Engineer: The target is UPF0435 protein SAMN05421781_0225, from Bacillaceae: MSLEQANRDNLDYMITDLQKKLQIVNVSVMKPEHFDVDQYHEIKEIYDMVDSKNNISVSEMQAIVSELGHLRKG

The starting nanobody, numbered sequentially along its chain: EVQLVESGGGLVKPGGSLRLSCAASGFTLSYLRMAWFRQAPGKEREFVSKILGAGLTSYADSVKGRFTISRDNAKNSLYLQMNSLRAEDTAVYYCARLYYEGGEKYEIWGQGTLVTVSS

Computed backbone of the complex, before any changes:
Amino acid sequence: MSLEQANRDNLDYMITDLQKKLQIVNVSVMKPEHFDVDQYHEIKEIYDMVDSKNNISVSEMQAIVSELGHLRKG
Amino acid sequence: EVQLVESGGGLVKPGGSLRLSCAASGFTLSYLRMAWFRQAPGKEREFVSKILGAGLTSYADSVKGRFTISRDNAKNSLYLQMNSLRAEDTAVYYCARLYYEGGEKYEIWGQGTLVTVSS
Repeated sequence: MSLEQANRDNLDYMITDLQKKLQIVNVSVMKPEHFDVDQYHEIKEIYDMVDSKNNISVSEMQAIVSELGHLRKG
Repeated sequence: EVQLVESGGGLVKPGGSLRLSCAASGFTLSYLRMAWFRQAPGKEREFVSKILGAGLTSYADSVKGRFTISRDNAKNSLYLQMNSLRAEDTAVYYCARLYYEGGEKYEIWGQGTLVTVSS
């Protein structure tokens, strides 16, 4: 799947896949509608960083969640 | 006037350490995405490390575990701590702010600071 185009469908995919990769149990804290397509490149940067890792430490996970919280609009 | 000015480069022996600094003027670097790049003679500029708005960091595989990016908001400065230096780390190191606004990519680069790792 190509995530090179900045669009709603790709953004929704990235947020949903991040929920899985970060093993988020309560998805209500990170839903696709919390993010604007204008934030696409910032979110893709985080997504690519997560996607490139085999293992994510607890402290890394907390930092990633903080970055997403910094970007969410709600 | 928006500027990034790197400092701290120099000559160091293999296995040594250096701390690079990047002073920002004309803007506040707190909560901004910032990065370090490097360019060795005859090679393309390559990514070294980045720090995101809330502090998430990333490193190129070649420097992971040896280099640490950090930020000091009070001094409006970005840092790169380089440990266990190797000859292959010899390069001009650049501080950068790369960002998108309205779908357009913008780049702010420093002038660079030379790091030479040699016996």

Analyst: All structures and binding effects here are computed predictions, not experimental measurements.

Engineer: The first variant is R33Y. In the binder's CDR1, Arg33 forms a salt bridge with target Glu45 and a hydrogen bond to the backbone of Glu42, packing against both. What does tyrosine do?

Analyst: Predicted affinity is lower, and the variant has no reliable placement on the target. A neutral ring probably cannot replace a positive charge beside these glutamates.

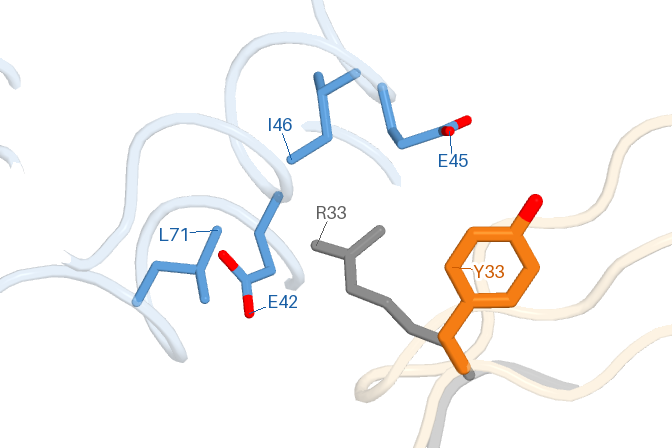
R33Y near target Glu42 and Glu45, with the old side chain gray, the new one orange and target residues blue. In every panel, a dashed line is a polar contact in that particular model; the text follows the consensus of the predictions, so the two can differ.

Engineer: Lys50, in CDR2, also forms a salt bridge with target Glu45 and lies against Met49. What about K50L?

Analyst: It lowers predicted affinity too, leaving the binding arrangement uncertain. Leucine could suit methionine, but it cannot pair with glutamate, which is the likely cost.

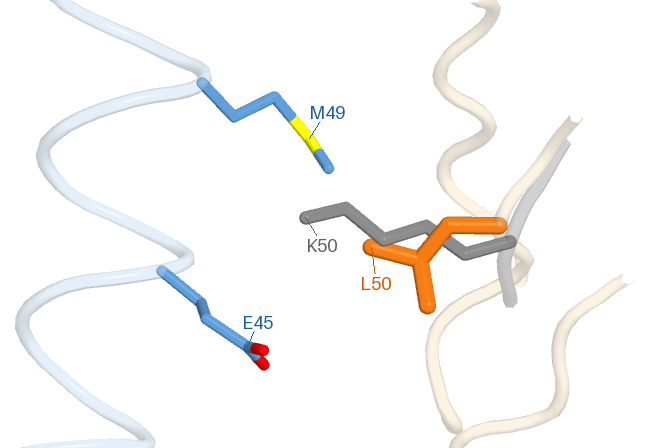
K50L beside target Glu45 and Met49.

Engineer: Leu56 of CDR2 rests on target Met49, Ile64 and Glu67, and its backbone hydrogen-bonds to Glu67. How does L56G fare?

Analyst: Predicted affinity is lower, so the starting sequence remains the working design. No dependable complex emerges. Glycine presumably gives up hydrophobic packing and loosens the loop.

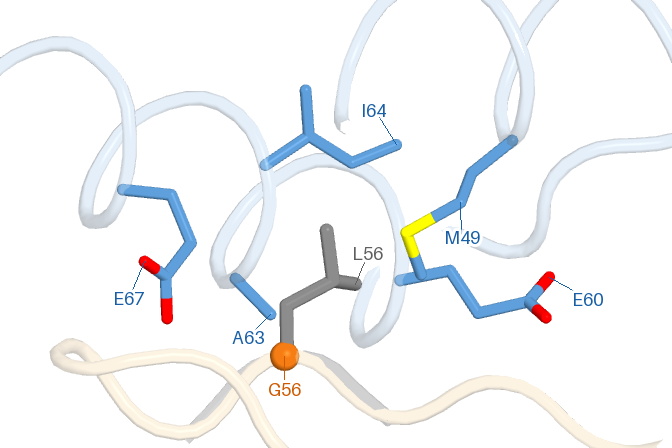
L56G laid onto the earlier design's pose, with target Met49, Ile64 and Glu67.

Engineer: In CDR3, Leu98 makes no consistent contact with the target. What happens with L98Y?

Analyst: Predicted affinity is higher, and Tyr98 joins the working design. It packs against target Glu45 and hydrogen-bonds to it, suggesting that its length and hydroxyl reach a partner leucine cannot. Elsewhere, binder Tyr100 gains contact with target Glu42, while binder Leu52 loses contact with Glu45.

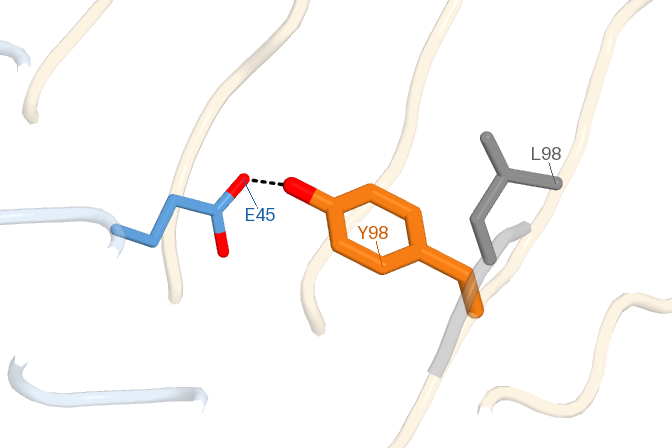
L98Y beside target Glu45.

Engineer: Next is A54M/G103L. Ala54 in CDR2 touches target Ser66 and Glu67, with a backbone hydrogen bond to the latter. Gly103 in CDR3 only grazes target His41.

Analyst: The pair gives higher predicted affinity, and both are kept. Met54 retains alanine's contacts and adds target His70, while Leu103 settles against target Ala6, Asp38 and His41. Binder Arg33 loses its hydrogen bond to the Glu42 backbone. The added packing plausibly outweighs that, though neither mutation can be credited alone.

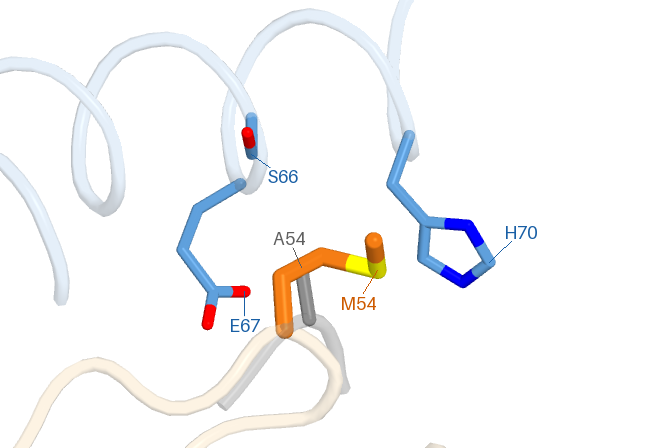
A54M with target Ser66, Glu67 and His70.

Engineer: And R33N/L103V? Arg33 still touches target Glu42 and pairs with Glu45, and Leu103 has those new contacts with Ala6, Asp38 and His41.

Analyst: Predicted affinity is far lower, with no trustworthy pose to inspect. Asparagine removes the charge and valine shortens the reach. The result fits the charge loss in R33Y, but either mutation could contribute.

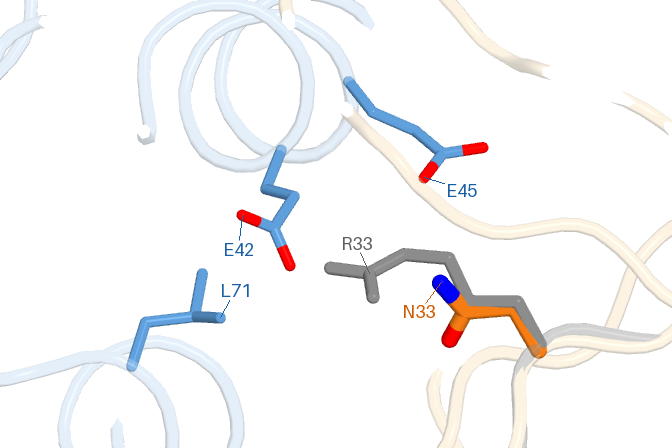
R33N laid onto the earlier design's pose, near target Glu42, Glu45 and Leu71.

Engineer: In the working design, Leu52 of CDR2 sits against target Met49, Glu67 and, once again, Glu45. What does L52Y give?

Analyst: Much lower predicted affinity. Tyr52 still touches Glu45 and Met49 and hydrogen-bonds to the Glu45 backbone, but leaves Glu67. Binder Lys50 also stops packing against Glu45 and Met49, and binder Met54 loses target Ser66. The ring seems to disturb its neighbors more than a hydrogen bond can repay.

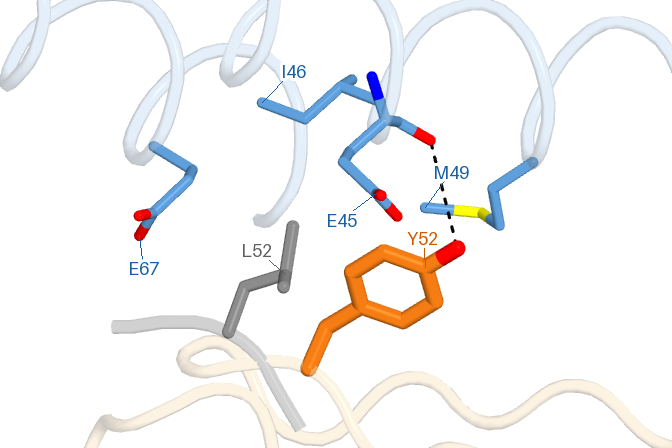
L52Y among target Glu45, Ile46, Met49 and Glu67.

Engineer: G53R/L103R changes two loops. Gly53 in CDR2 just brushes target Glu67, while Leu103 covers target Ala6, Asp38 and His41.

Analyst: Together they lower predicted affinity. Arg53 makes a salt bridge with target Glu42, a backbone hydrogen bond to Glu67 and contact with His70, but Arg103 keeps only His41. The lost leucine packing may outweigh those gains, although the two effects cannot be separated.

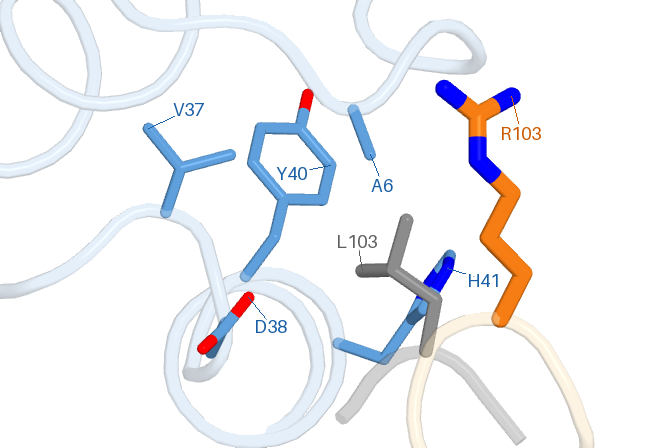
L103R with target Ala6, Asp38 and His41.

Engineer: Leu56 now touches target Met49, Ala63, Ile64 and Glu67, keeping its backbone hydrogen bond. How about L56F?

Analyst: Predicted affinity comes out lower. Phe56 retains Met49 and Ile64 and reaches target Val50 and Lys53, but loses Ala63 and Glu67, hydrogen bond included. Taken with L56G, this suggests a site that needs hydrophobic bulk of about leucine's size and shape.

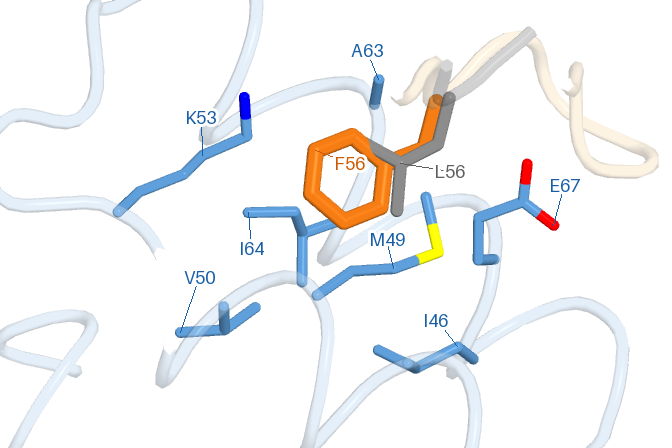
L56F among target Met49, Val50, Lys53, Ala63, Ile64 and Glu67.

Engineer: Ser58 in CDR2 contacts target Met49. What follows from S58W?

Analyst: Lower predicted affinity. Trp58 touches Met49 and target Ser52, and the CDR3 contacts shift. Binder Tyr100 gains packing and a hydrogen bond with target Glu45, and the backbone of binder Gly102 bonds to target His41, but Leu103 loses all its packing. That loss may be the deciding cost.

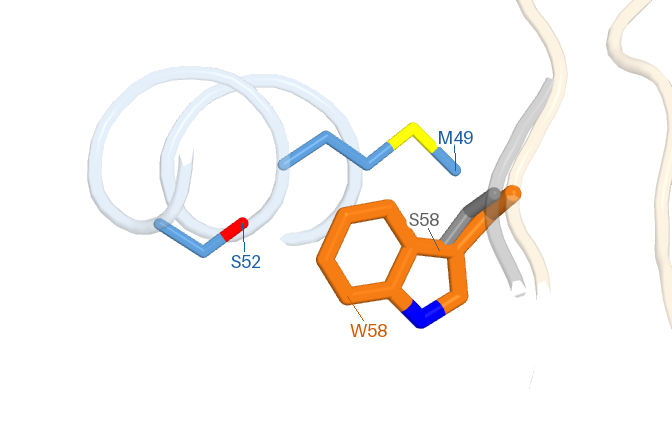
S58W beside target Met49 and Ser52.

Engineer: Tyr98 lies against target Glu45 and hydrogen-bonds to it. What if Y98R puts a positive charge there?

Analyst: Predicted affinity is far lower. Arg98 does form a salt bridge with Glu45, and binder Arg33 regains its bond to the Glu42 backbone. However, binder Tyr100 loses target His41, and Leu103 loses Ala6 and Asp38. With binder Arg33 and Lys50 already pairing with Glu45, another charge may add little while unsettling CDR3.

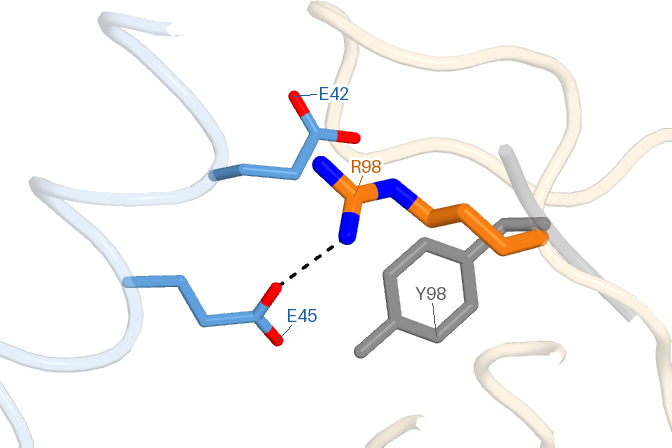
Y98R near target Glu42 and Glu45.

Engineer: How does L52Y/S58G compare? Leu52 touches target Glu45, Met49 and Glu67, and Ser58 shares Met49.

Analyst: It has much lower predicted affinity than the working design, and its position on the target is unresolved. L52Y alone carries a large penalty, which glycine at 58 apparently fails to relieve.

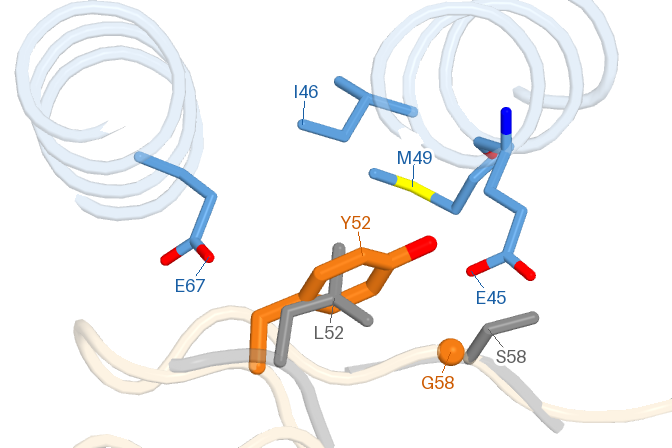
L52Y/S58G with target Glu45, Ile46, Met49 and Glu67.

Engineer: Then L52F, which places a ring without the hydroxyl among those same leucine contacts?

Analyst: Predicted affinity is lower, though less severely than with tyrosine. Phe52 keeps target Glu45 and Glu67 but exchanges Met49 for Ile46, and binder Lys50 also loses Met49. Both rings appear to fit this space less well than leucine.

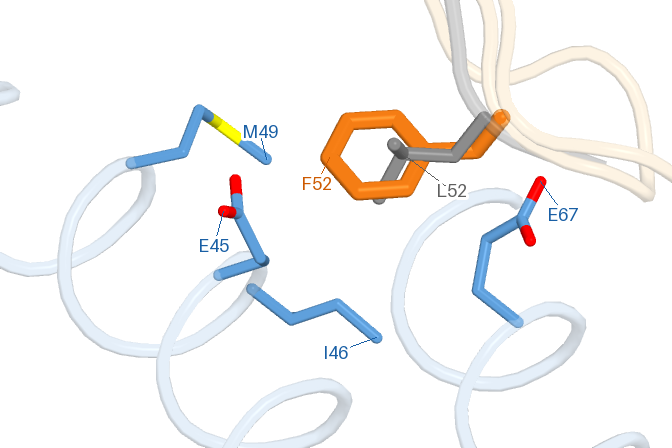
L52F among target Glu45, Ile46, Met49 and Glu67.

Engineer: Gly53 still has only a glancing contact with target Glu67. What does G53P do?

Analyst: It gives higher predicted affinity and enters the working design. Pro53 rests against target His70. Proline also restricts the backbone, so it may hold CDR2 in a shape suited to binding.

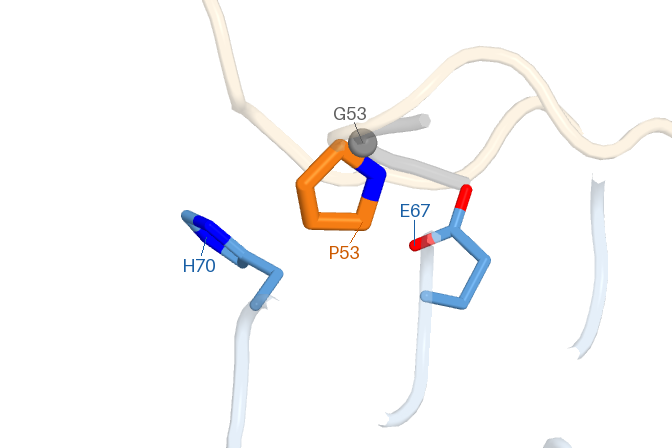
G53P beside target Glu67 and His70.

Engineer: Tyr106 in CDR3 has no lasting contact with the target. And Y106K?

Analyst: Predicted affinity is essentially unchanged, so Tyr106 stays. Lysine finds no steady partner either, which probably explains the indifference.

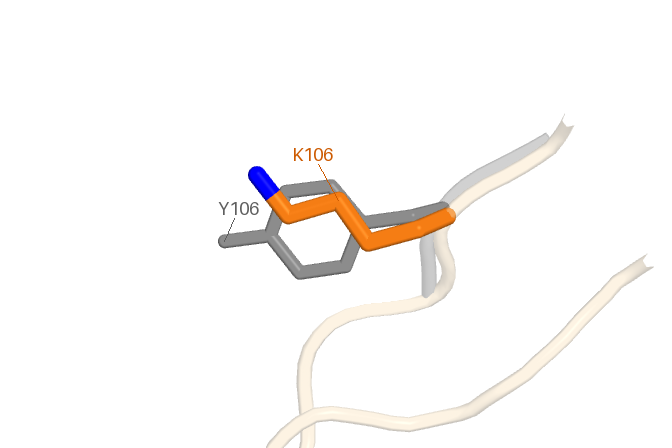
Y106K, with no target residue close enough to be drawn.

Engineer: What about L29I/Y31G/S58D? In CDR1, neither Leu29 nor Tyr31 consistently touches the target now, although Tyr31 meets target His70 in the starting design. Ser58 lies against target Met49.

Analyst: Predicted affinity is higher, and all three are carried forward. Ile29 and Gly31 make no stable contact, and Asp58 touches Met49 as serine does. The contacts do not explain the gain, and no variant isolates its source.

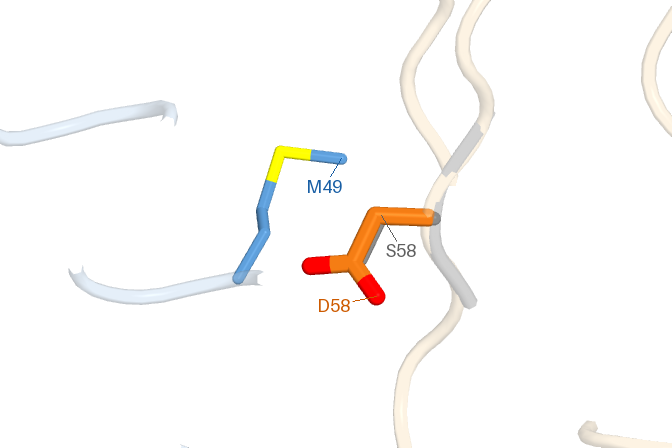
S58D beside target Met49.

Engineer: Which design comes out best overall?

Analyst: The one carrying L29I/Y31G/G53P/A54M/S58D/L98Y/G103L, with a confidently modelled interface and far higher predicted affinity than the start: EVQLVESGGGLVKPGGSLRLSCAASGFTISGLRMAWFRQAPGKEREFVSKILPMGLTDYADSVKGRFTISRDNAKNSLYLQMNSLRAEDTAVYYCARYYYEGLEKYEIWGQGTLVTVSS

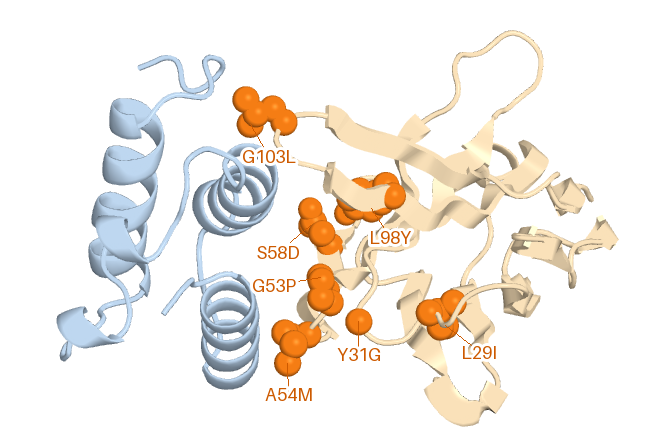
The final complex, with the target pale blue, the binder pale orange and side chains that differ from the start as orange spheres.

Engineer: So what does this target want from a binder?

Analyst: The predictions favor surrounding target Glu45 with positive charges from binder Arg33 and Lys50 and a neutral hydrogen bond from Tyr98. In CDR2, they favor leucines at 52 and 56 against target Met49, with Pro53 and Met54 reaching target His70 and the backbone of binder residues 54 to 56 hydrogen-bonding to target Glu67. In CDR3, the favored design lays aromatic Tyr100 against target His41 and Glu42, and hydrophobic Leu103 against Ala6, Asp38 and His41.

They disfavor removing the charge at binder position 33 or 50, aromatic rings at 52, 56 or 58, glycine at 56 and arginine at 98. A new salt bridge or hydrogen bond does not raise predicted affinity in the variants that also lose packing around Lys50 or at position 103.